# Side-chain substitutions in a minibinder against a MerR family regulator

Our target is a MerR family transcriptional regulator from Betaproteobacteria, possibly just one domain: MTPAKPASPNETLSKHQLTRILDEAMIYQCVCPAQVARTLLELRQLYQYQRECSDEREADLGVHARIMESIDRAHAELEGCLVAVLQMESWDMETMTMPEGLRQRRDAAIRADD

Our starting design is a 91-residue minibinder: NGFTFDITKENFEQFVKTLHHIADRLANPDPSVSPEERYRRLKGRRQRLQFKLRRAKLIKDPERSAILITLITQNLTAINAIIAAYEAANA

Predicted structure:
Amino acid sequence: MTPAKPASPNETLSKHQLTRILDEAMIYQCVCPAQVARTLLELRQLYQYQRECSDEREADLGVHARIMESIDRAHAELEGCLVAVLQMESWDMETMTMPEGLRQRRDAAIRADD
Amino acid sequence: NGFTFDITKENFEQFVKTLHHIADRLANPDPSVSPEERYRRLKGRRQRLQFKLRRAKLIKDPERSAILITLITQNLTAINAIIAAYEAANA
Repeated sequence: MTPAKPASPNETLSKHQLTRILDEAMIYQCVCPAQVARTLLELRQLYQYQRECSDEREADLGVHARIMESIDRAHAELEGCLVAVLQMESWDMETMTMPEGLRQRRDAAIRADD
Repeated sequence: NGFTFDITKENFEQFVKTLHHIADRLANPDPSVSPEERYRRLKGRRQRLQFKLRRAKLIKDPERSAILITLITQNLTAINAIIAAYEAANA
């Protein structure tokens, strides 16, 4: 028996951290970290689906492995991007919240004309 | 899809207020903005609300999810009517 592949891509940000970004950004226009966070969650879900298919030893195991390989690379790239953007916007990494100044600017943008 | 998220009470209440504010602005447009510029702005707002609608469907609390889906859908319906009227008049 070969060792099983990991259950998920290498995760620097937890599911809880990603979903906290979704809540934090819910009310604001164009909060880029939330778009990346959602995409990372979707990639993790697709990875798990492919792994489960591979564990069942379906006839097309090469296709599942190739998809998982691509997800690993895409996930690593986007997770690095998300961490960098959160740092650039000075998010509190413990609470996954925007700093007050950024929040106030985004509140003003919602209330003003687009 | 296999994930949901919790929306905080504070963000939920603020978004409800924002959606009511948007509805008021749709009903009381700024007369200094041309119909052409309003059309462009409304197309952008439609896209952003469509993203918010997809996110609202991921909210774990079914009551809060349903309230936001209803309010966003009401705004989108009004926006689509305004956009459709402008496009028909300028076909």

The site centers on a target helix where hydrophobic Leu22, Met26 and Ile27 sit beside acidic Asp23 and Glu24. A loop carrying Tyr28, Gln29 and Val31 leads into another helix, bearing Gln35 and Arg38, and the target's tail adds Ile110 through Asp114. The binder faces these with its opening loop and first two helices.

All structures and outcomes here are computed predictions, untested by experiment. We compare each round with the baseline, the best design so far.

## Asn11Gln/Lys52Phe

The predicted binding outcome for Asn11Gln/Lys52Phe is a wash. In the binder's first helix, Asn11 hydrogen-bonds to target Asp23; in its second, Lys52 bonds to the backbone of target Ala25, Met26 and Tyr28. Those bonds disappear, the pose shifts, and Phe52 settles against target Ile27 and Ile110. New packing may offset the lost bonds. We keep the starting design.

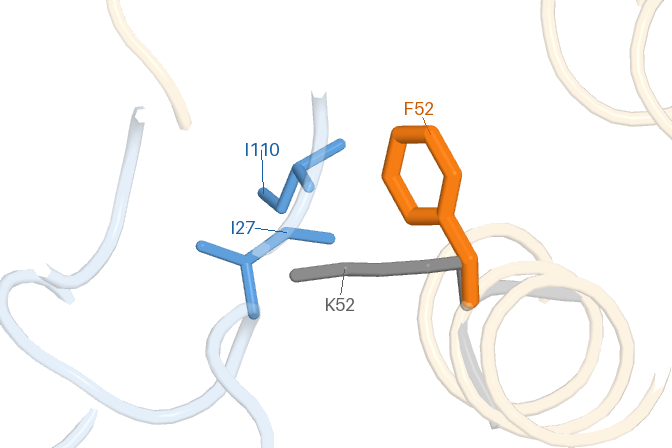
Lys52Phe near target Ile27 and Ile110, with the old binder overlaid on the new pose, the old side chain gray, the new one orange and target residues blue. The close-ups each come from a single predicted structure, whose polar contacts are dashed; the text counts only contacts that most of the models share.

## Phe5Met

The Phe5Met substitution compromises predicted affinity. From the binder's loop, Phe5 lies against target Thr19, Leu22 and Asp23. Flexible methionine may replace that flat ring poorly, but the variant has no reliable pose to inspect.

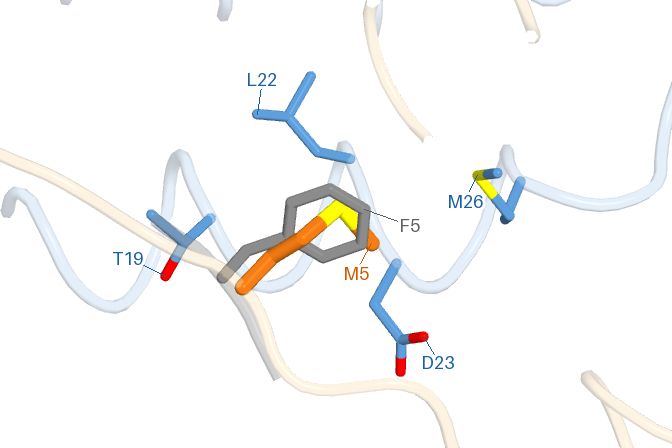
Phe5Met beside target Thr19, Leu22, Asp23 and Met26.

## Gly2Ser/Phe5Gly

Here Gly2Ser/Phe5Gly lowers modelled binding, and the pose is again uncertain. Binder Gly2 only grazes target Gln45, so I suspect the missing ring at position 5, although we cannot separate the two loop changes.

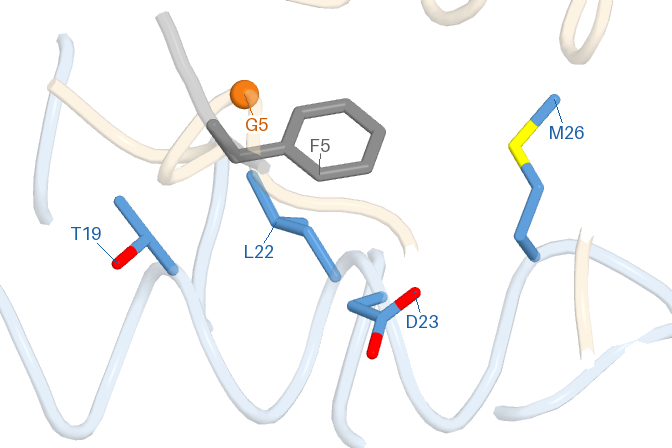
Phe5Gly, overlaid on the earlier pose, with target Thr19, Leu22, Asp23 and Met26.

## Phe15Val/Lys52Ser

For Phe15Val/Lys52Ser, predicted binding improves on the baseline. In the first helix, the smaller Val15 keeps phenylalanine's contacts with target Met26 and Ile27, while Ser52 gives up lysine's bonds to the target backbone. Elsewhere, binder Asn11 now meets target Ile27, and binder His21 meets target Arg111. We carry both substitutions forward.

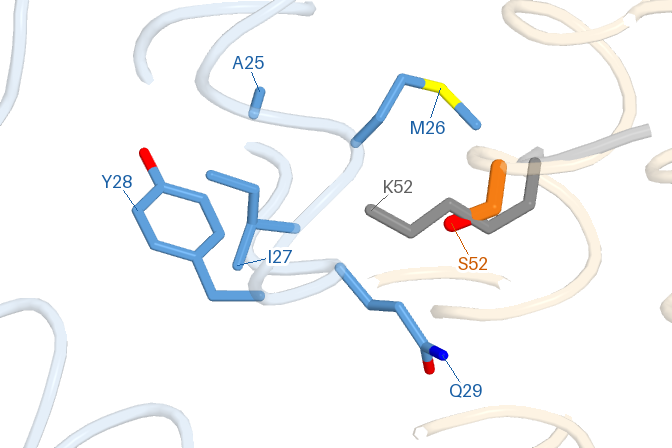
Lys52Ser beside target Ala25 through Gln29.

## Phe51Asn/Leu68Ala

Next comes Phe51Asn/Leu68Ala, and the prediction is a loss of affinity. Phe51, in the binder's second helix, covers target Val31 and Gln35, whereas polar asparagine merely brushes Gln35. In the third helix, Ala68 loses leucine's faint contact with target Met26. Lost ring packing seems the likelier cause.

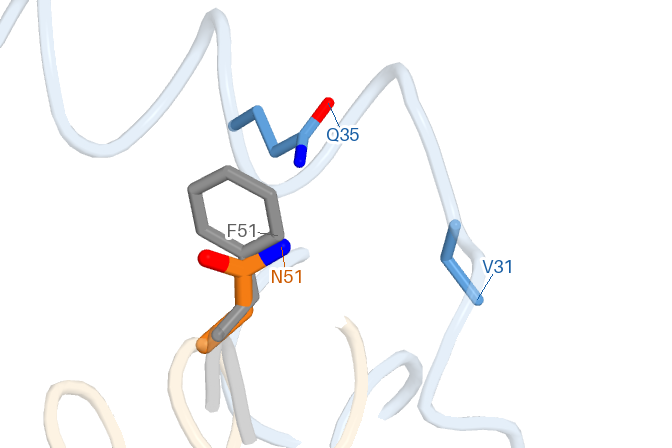
Phe51Asn with target Val31 and Gln35.

## Val15Phe

Against the baseline, the computed outcome for Val15Phe is a loss. The restored ring touches target Ile27 and Ile110 rather than Met26 and Ile27, and binder Asn11 stops packing against target Asp23. This single change shows that valine is preferred in this background, perhaps because it lets the helix seat better.

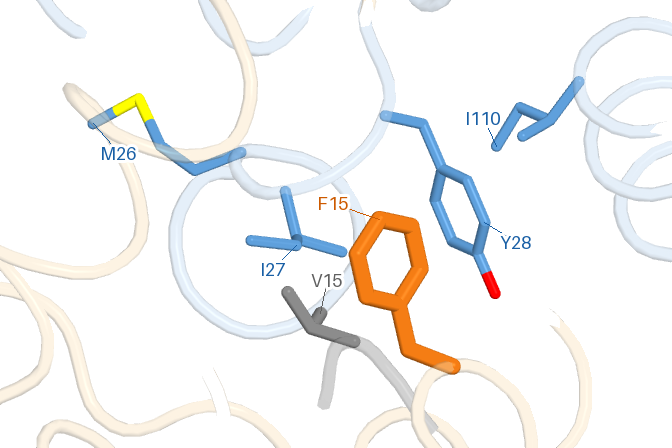
Val15Phe among target Met26, Ile27, Tyr28 and Ile110.

## Arg45Leu

The Arg45Leu substitution severely compromises predicted affinity. From the binder's second helix, Arg45 hydrogen-bonds to the backbone of target Ile110 and Asp113. Leucine's side chain offers neither hydrogen bonds nor positive charge to that acidic tail, a plausible explanation, though no dependable pose emerges.

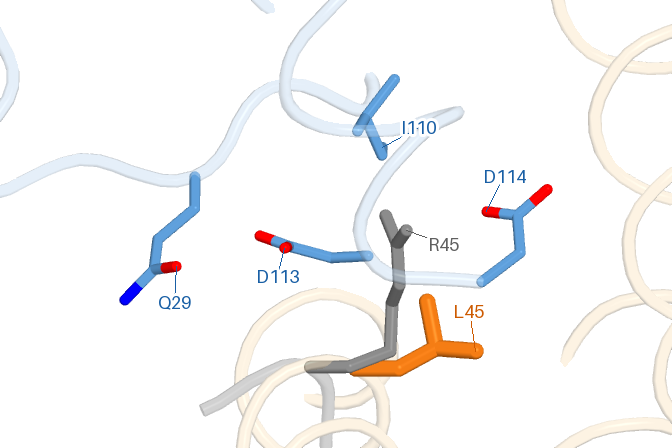
Arg45Leu with target Gln29, Ile110, Asp113 and Asp114.

## Ser52Tyr

Here Ser52Tyr sharply lowers expected binding. The serine just skims target Met26 and Gln29, and the tyrosine variant cannot be placed with confidence. Crowding is possible, but phenylalanine is tolerated in our first round, with other neighbors and a shifted pose, so size alone is an incomplete explanation.

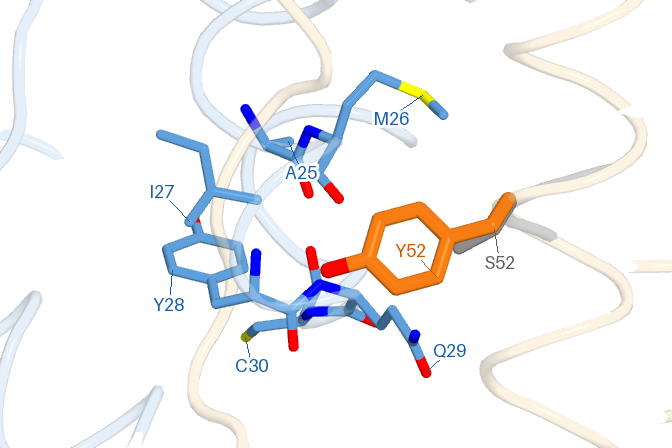
Ser52Tyr, overlaid on the earlier pose, beside target Ala25 through Cys30.

## Ile7Phe/Arg55Trp

With Ile7Phe/Arg55Trp, modelled binding deteriorates greatly. Ile7, in the binder's loop, rests on target Asp23 and Met26, and Arg55, in its second helix, on target Leu22 and Met26. Two bulky aromatics may overfill this shared patch, but without a trustworthy pose or separate variants we cannot blame either.

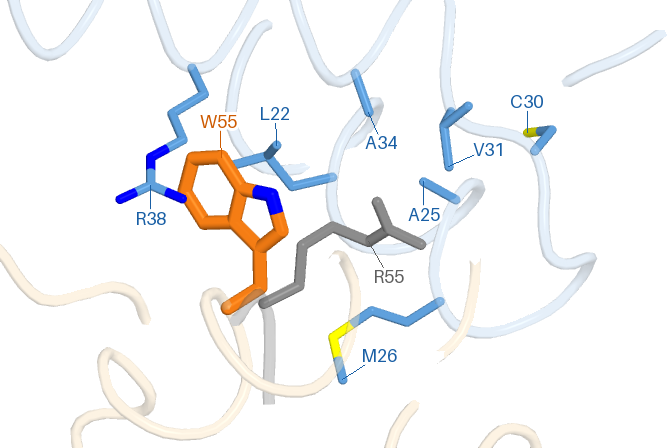
Arg55Trp near target Leu22, Met26, Val31 and Arg38.

## Phe5Leu/Leu58Lys

For Phe5Leu/Leu58Lys, the prediction is a large loss of affinity, with no settled pose. The binder loses the ring spanning target Thr19, Leu22, Asp23 and Met26. Its second helix also gains a positive charge where Leu58 lightly touches target Arg38, so repulsion may add to poorer packing.

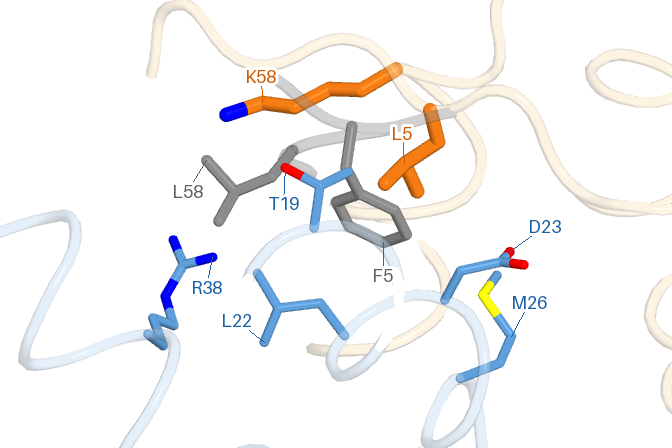
Phe5Leu/Leu58Lys with target Thr19, Leu22, Asp23, Met26 and Arg38.

## Thr18Asp/Arg55Leu

The predicted outcome for Thr18Asp/Arg55Leu is a gain. Both positions keep their partners: target Ile110 for Asp18, in the first helix, and target Leu22 and Met26 for Leu55. The contacts alone therefore do not explain it. Leucine may suit that hydrophobic patch better, and aspartate may complement nearby target arginines. Both join the baseline.

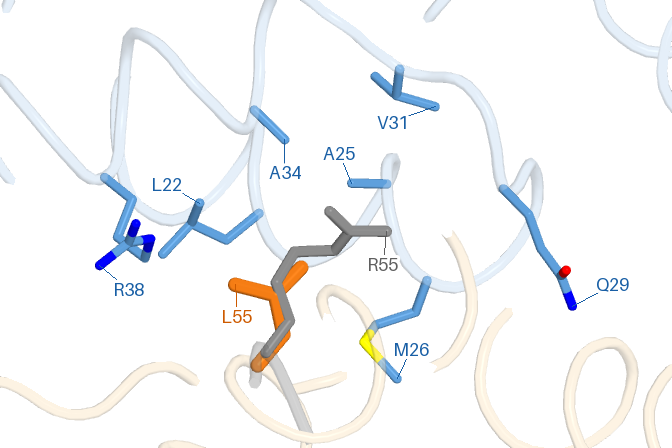
Arg55Leu near target Leu22, Met26, Ala34 and Arg38.

## Phe5Tyr/Leu68Ile

The Phe5Tyr/Leu68Ile pair weakens computed affinity. Tyr5 keeps target Thr19 and Leu22 but loses Asp23 and Met26, and the binder's Thr8 loses its hydrogen bonds to Asp23. Ile68 now leans on target Met26, and other contacts form, evidently without compensating. The added hydroxyl may displace the loop.

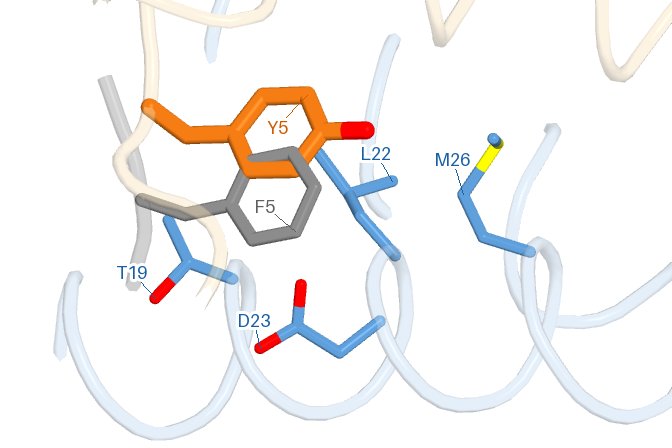
Phe5Tyr beside target Thr19, Leu22, Asp23 and Met26.

## Arg54Glu/Ala56Leu

Here Arg54Glu/Ala56Leu, in the second helix, lowers predicted binding. You might expect charge reversal to help, since binder Arg54 sits close to target Arg38. Yet Glu54 hardly reaches that arginine, and Leu56, like alanine, only grazes target Met26. Binder Thr8 also loses part of its hold on target Asp23, which may contribute.

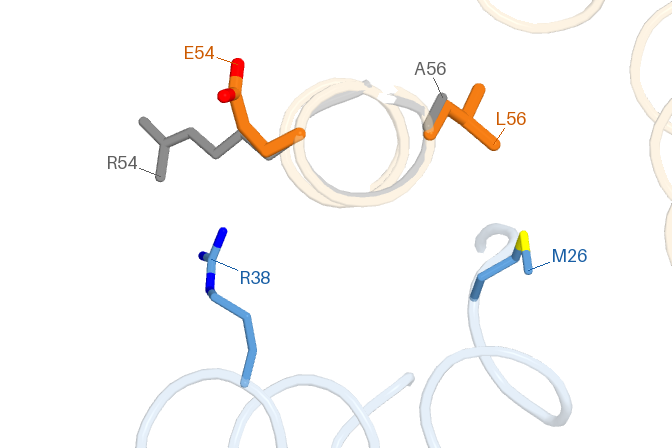
Arg54Glu/Ala56Leu with target Met26 and Arg38.

## Asn11Ser

With Asn11Ser, expected binding deteriorates. Asparagine bonds to both the backbone and side chain of target Asp23; serine keeps only the side-chain bond. Binder Phe5 and Thr8 lose contacts with Asp23 too, suggesting that Asn11 helps position the neighboring loop.

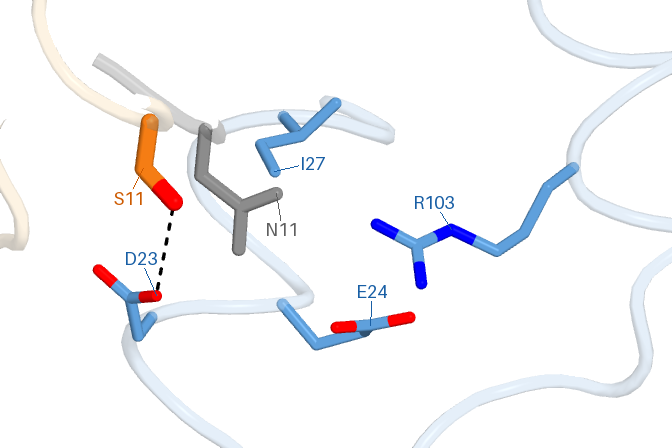
Asn11Ser near target Asp23, Glu24, Ile27 and Arg103.

## Ser52Lys

For Ser52Lys, the prediction is a gain of affinity. Where serine scarcely meets target Met26, lysine lies along it and hydrogen-bonds to the backbone of Met26 and Tyr28. Its long chain and terminal amine seem suited to reaching those carbonyls. Binder Asn11 also gains a bond to target Glu24. We carry Lys52 forward.

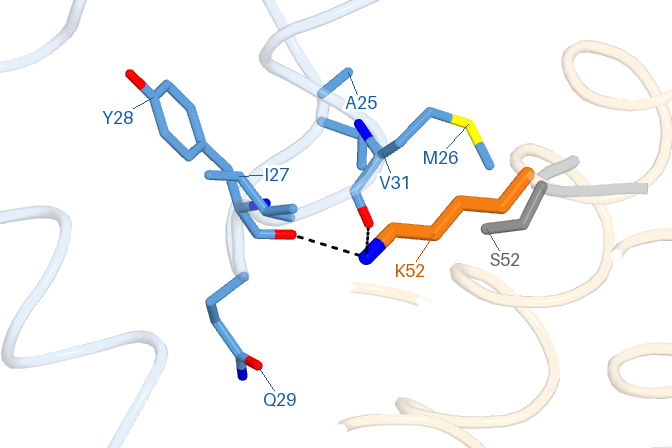
Ser52Lys beside target Ala25 through Gln29 and Val31.

## Asn11Arg/Arg45Ile

The modelled outcome for Asn11Arg/Arg45Ile is a loss. Arg11 forms salt bridges with target Asp23 and Glu24, but approaches positively charged target Arg20, and binder Thr8 lets go of Asp23. Meanwhile, Ile45 forfeits the salt bridge to target Asp114. Either substitution could be responsible, and we keep neither.

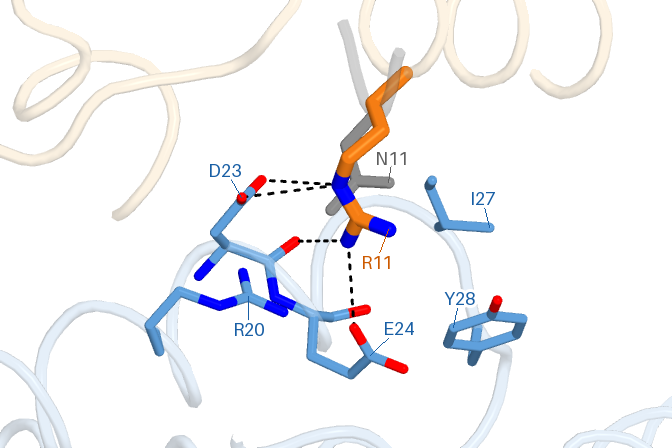
Asn11Arg among target Arg20, Asp23, Glu24, Ile27 and Tyr28.

## Phe15Val/Thr18Asp/Arg55Leu

The best design overall carries these three substitutions, with Lys52 restored. It ranks far above the start in predicted binding, and its interface is modelled with confidence.

Here is its sequence: NGFTFDITKENFEQVVKDLHHIADRLANPDPSVSPEERYRRLKGRRQRLQFKLRLAKLIKDPERSAILITLITQNLTAINAIIAAYEAANA

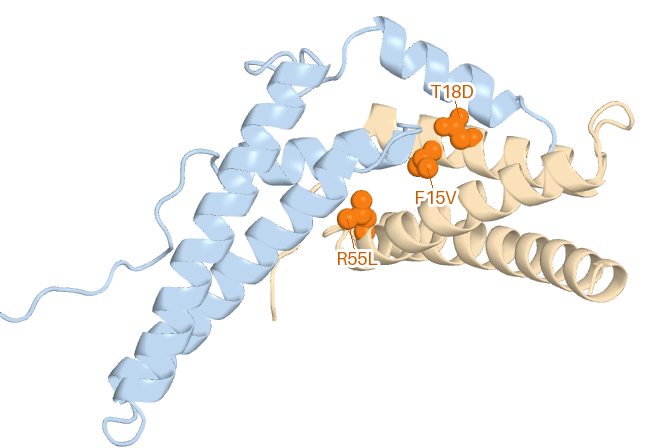
The final complex, with the target pale blue, the binder pale orange and the Phe15Val/Thr18Asp/Arg55Leu side chains as orange spheres.

So what does this target want? The predictions favor compact hydrophobic side chains around target Leu22 and Met26, supplied by binder Ile7, Val15 and Leu55. They favor phenylalanine at binder position 5 and, less certainly, at 51, against target Val31 and Gln35.

Among polar contacts, they favor binder Thr8 and Asn11 bonding to target Asp23, Lys52 reaching the target backbone at Met26 and Tyr28, and Arg45 pairing with target Asp114. Binder Asp18 forms a salt bridge with target Arg106 in the final model, though its benefit is seen only alongside Leu55.

The predictions argue against replacing Phe5, putting a hydrophobic residue at position 45, or crowding target Met26 with aromatics. And be wary of any new contact, even a salt bridge, that comes at the cost of the hydrogen bonds around target Asp23.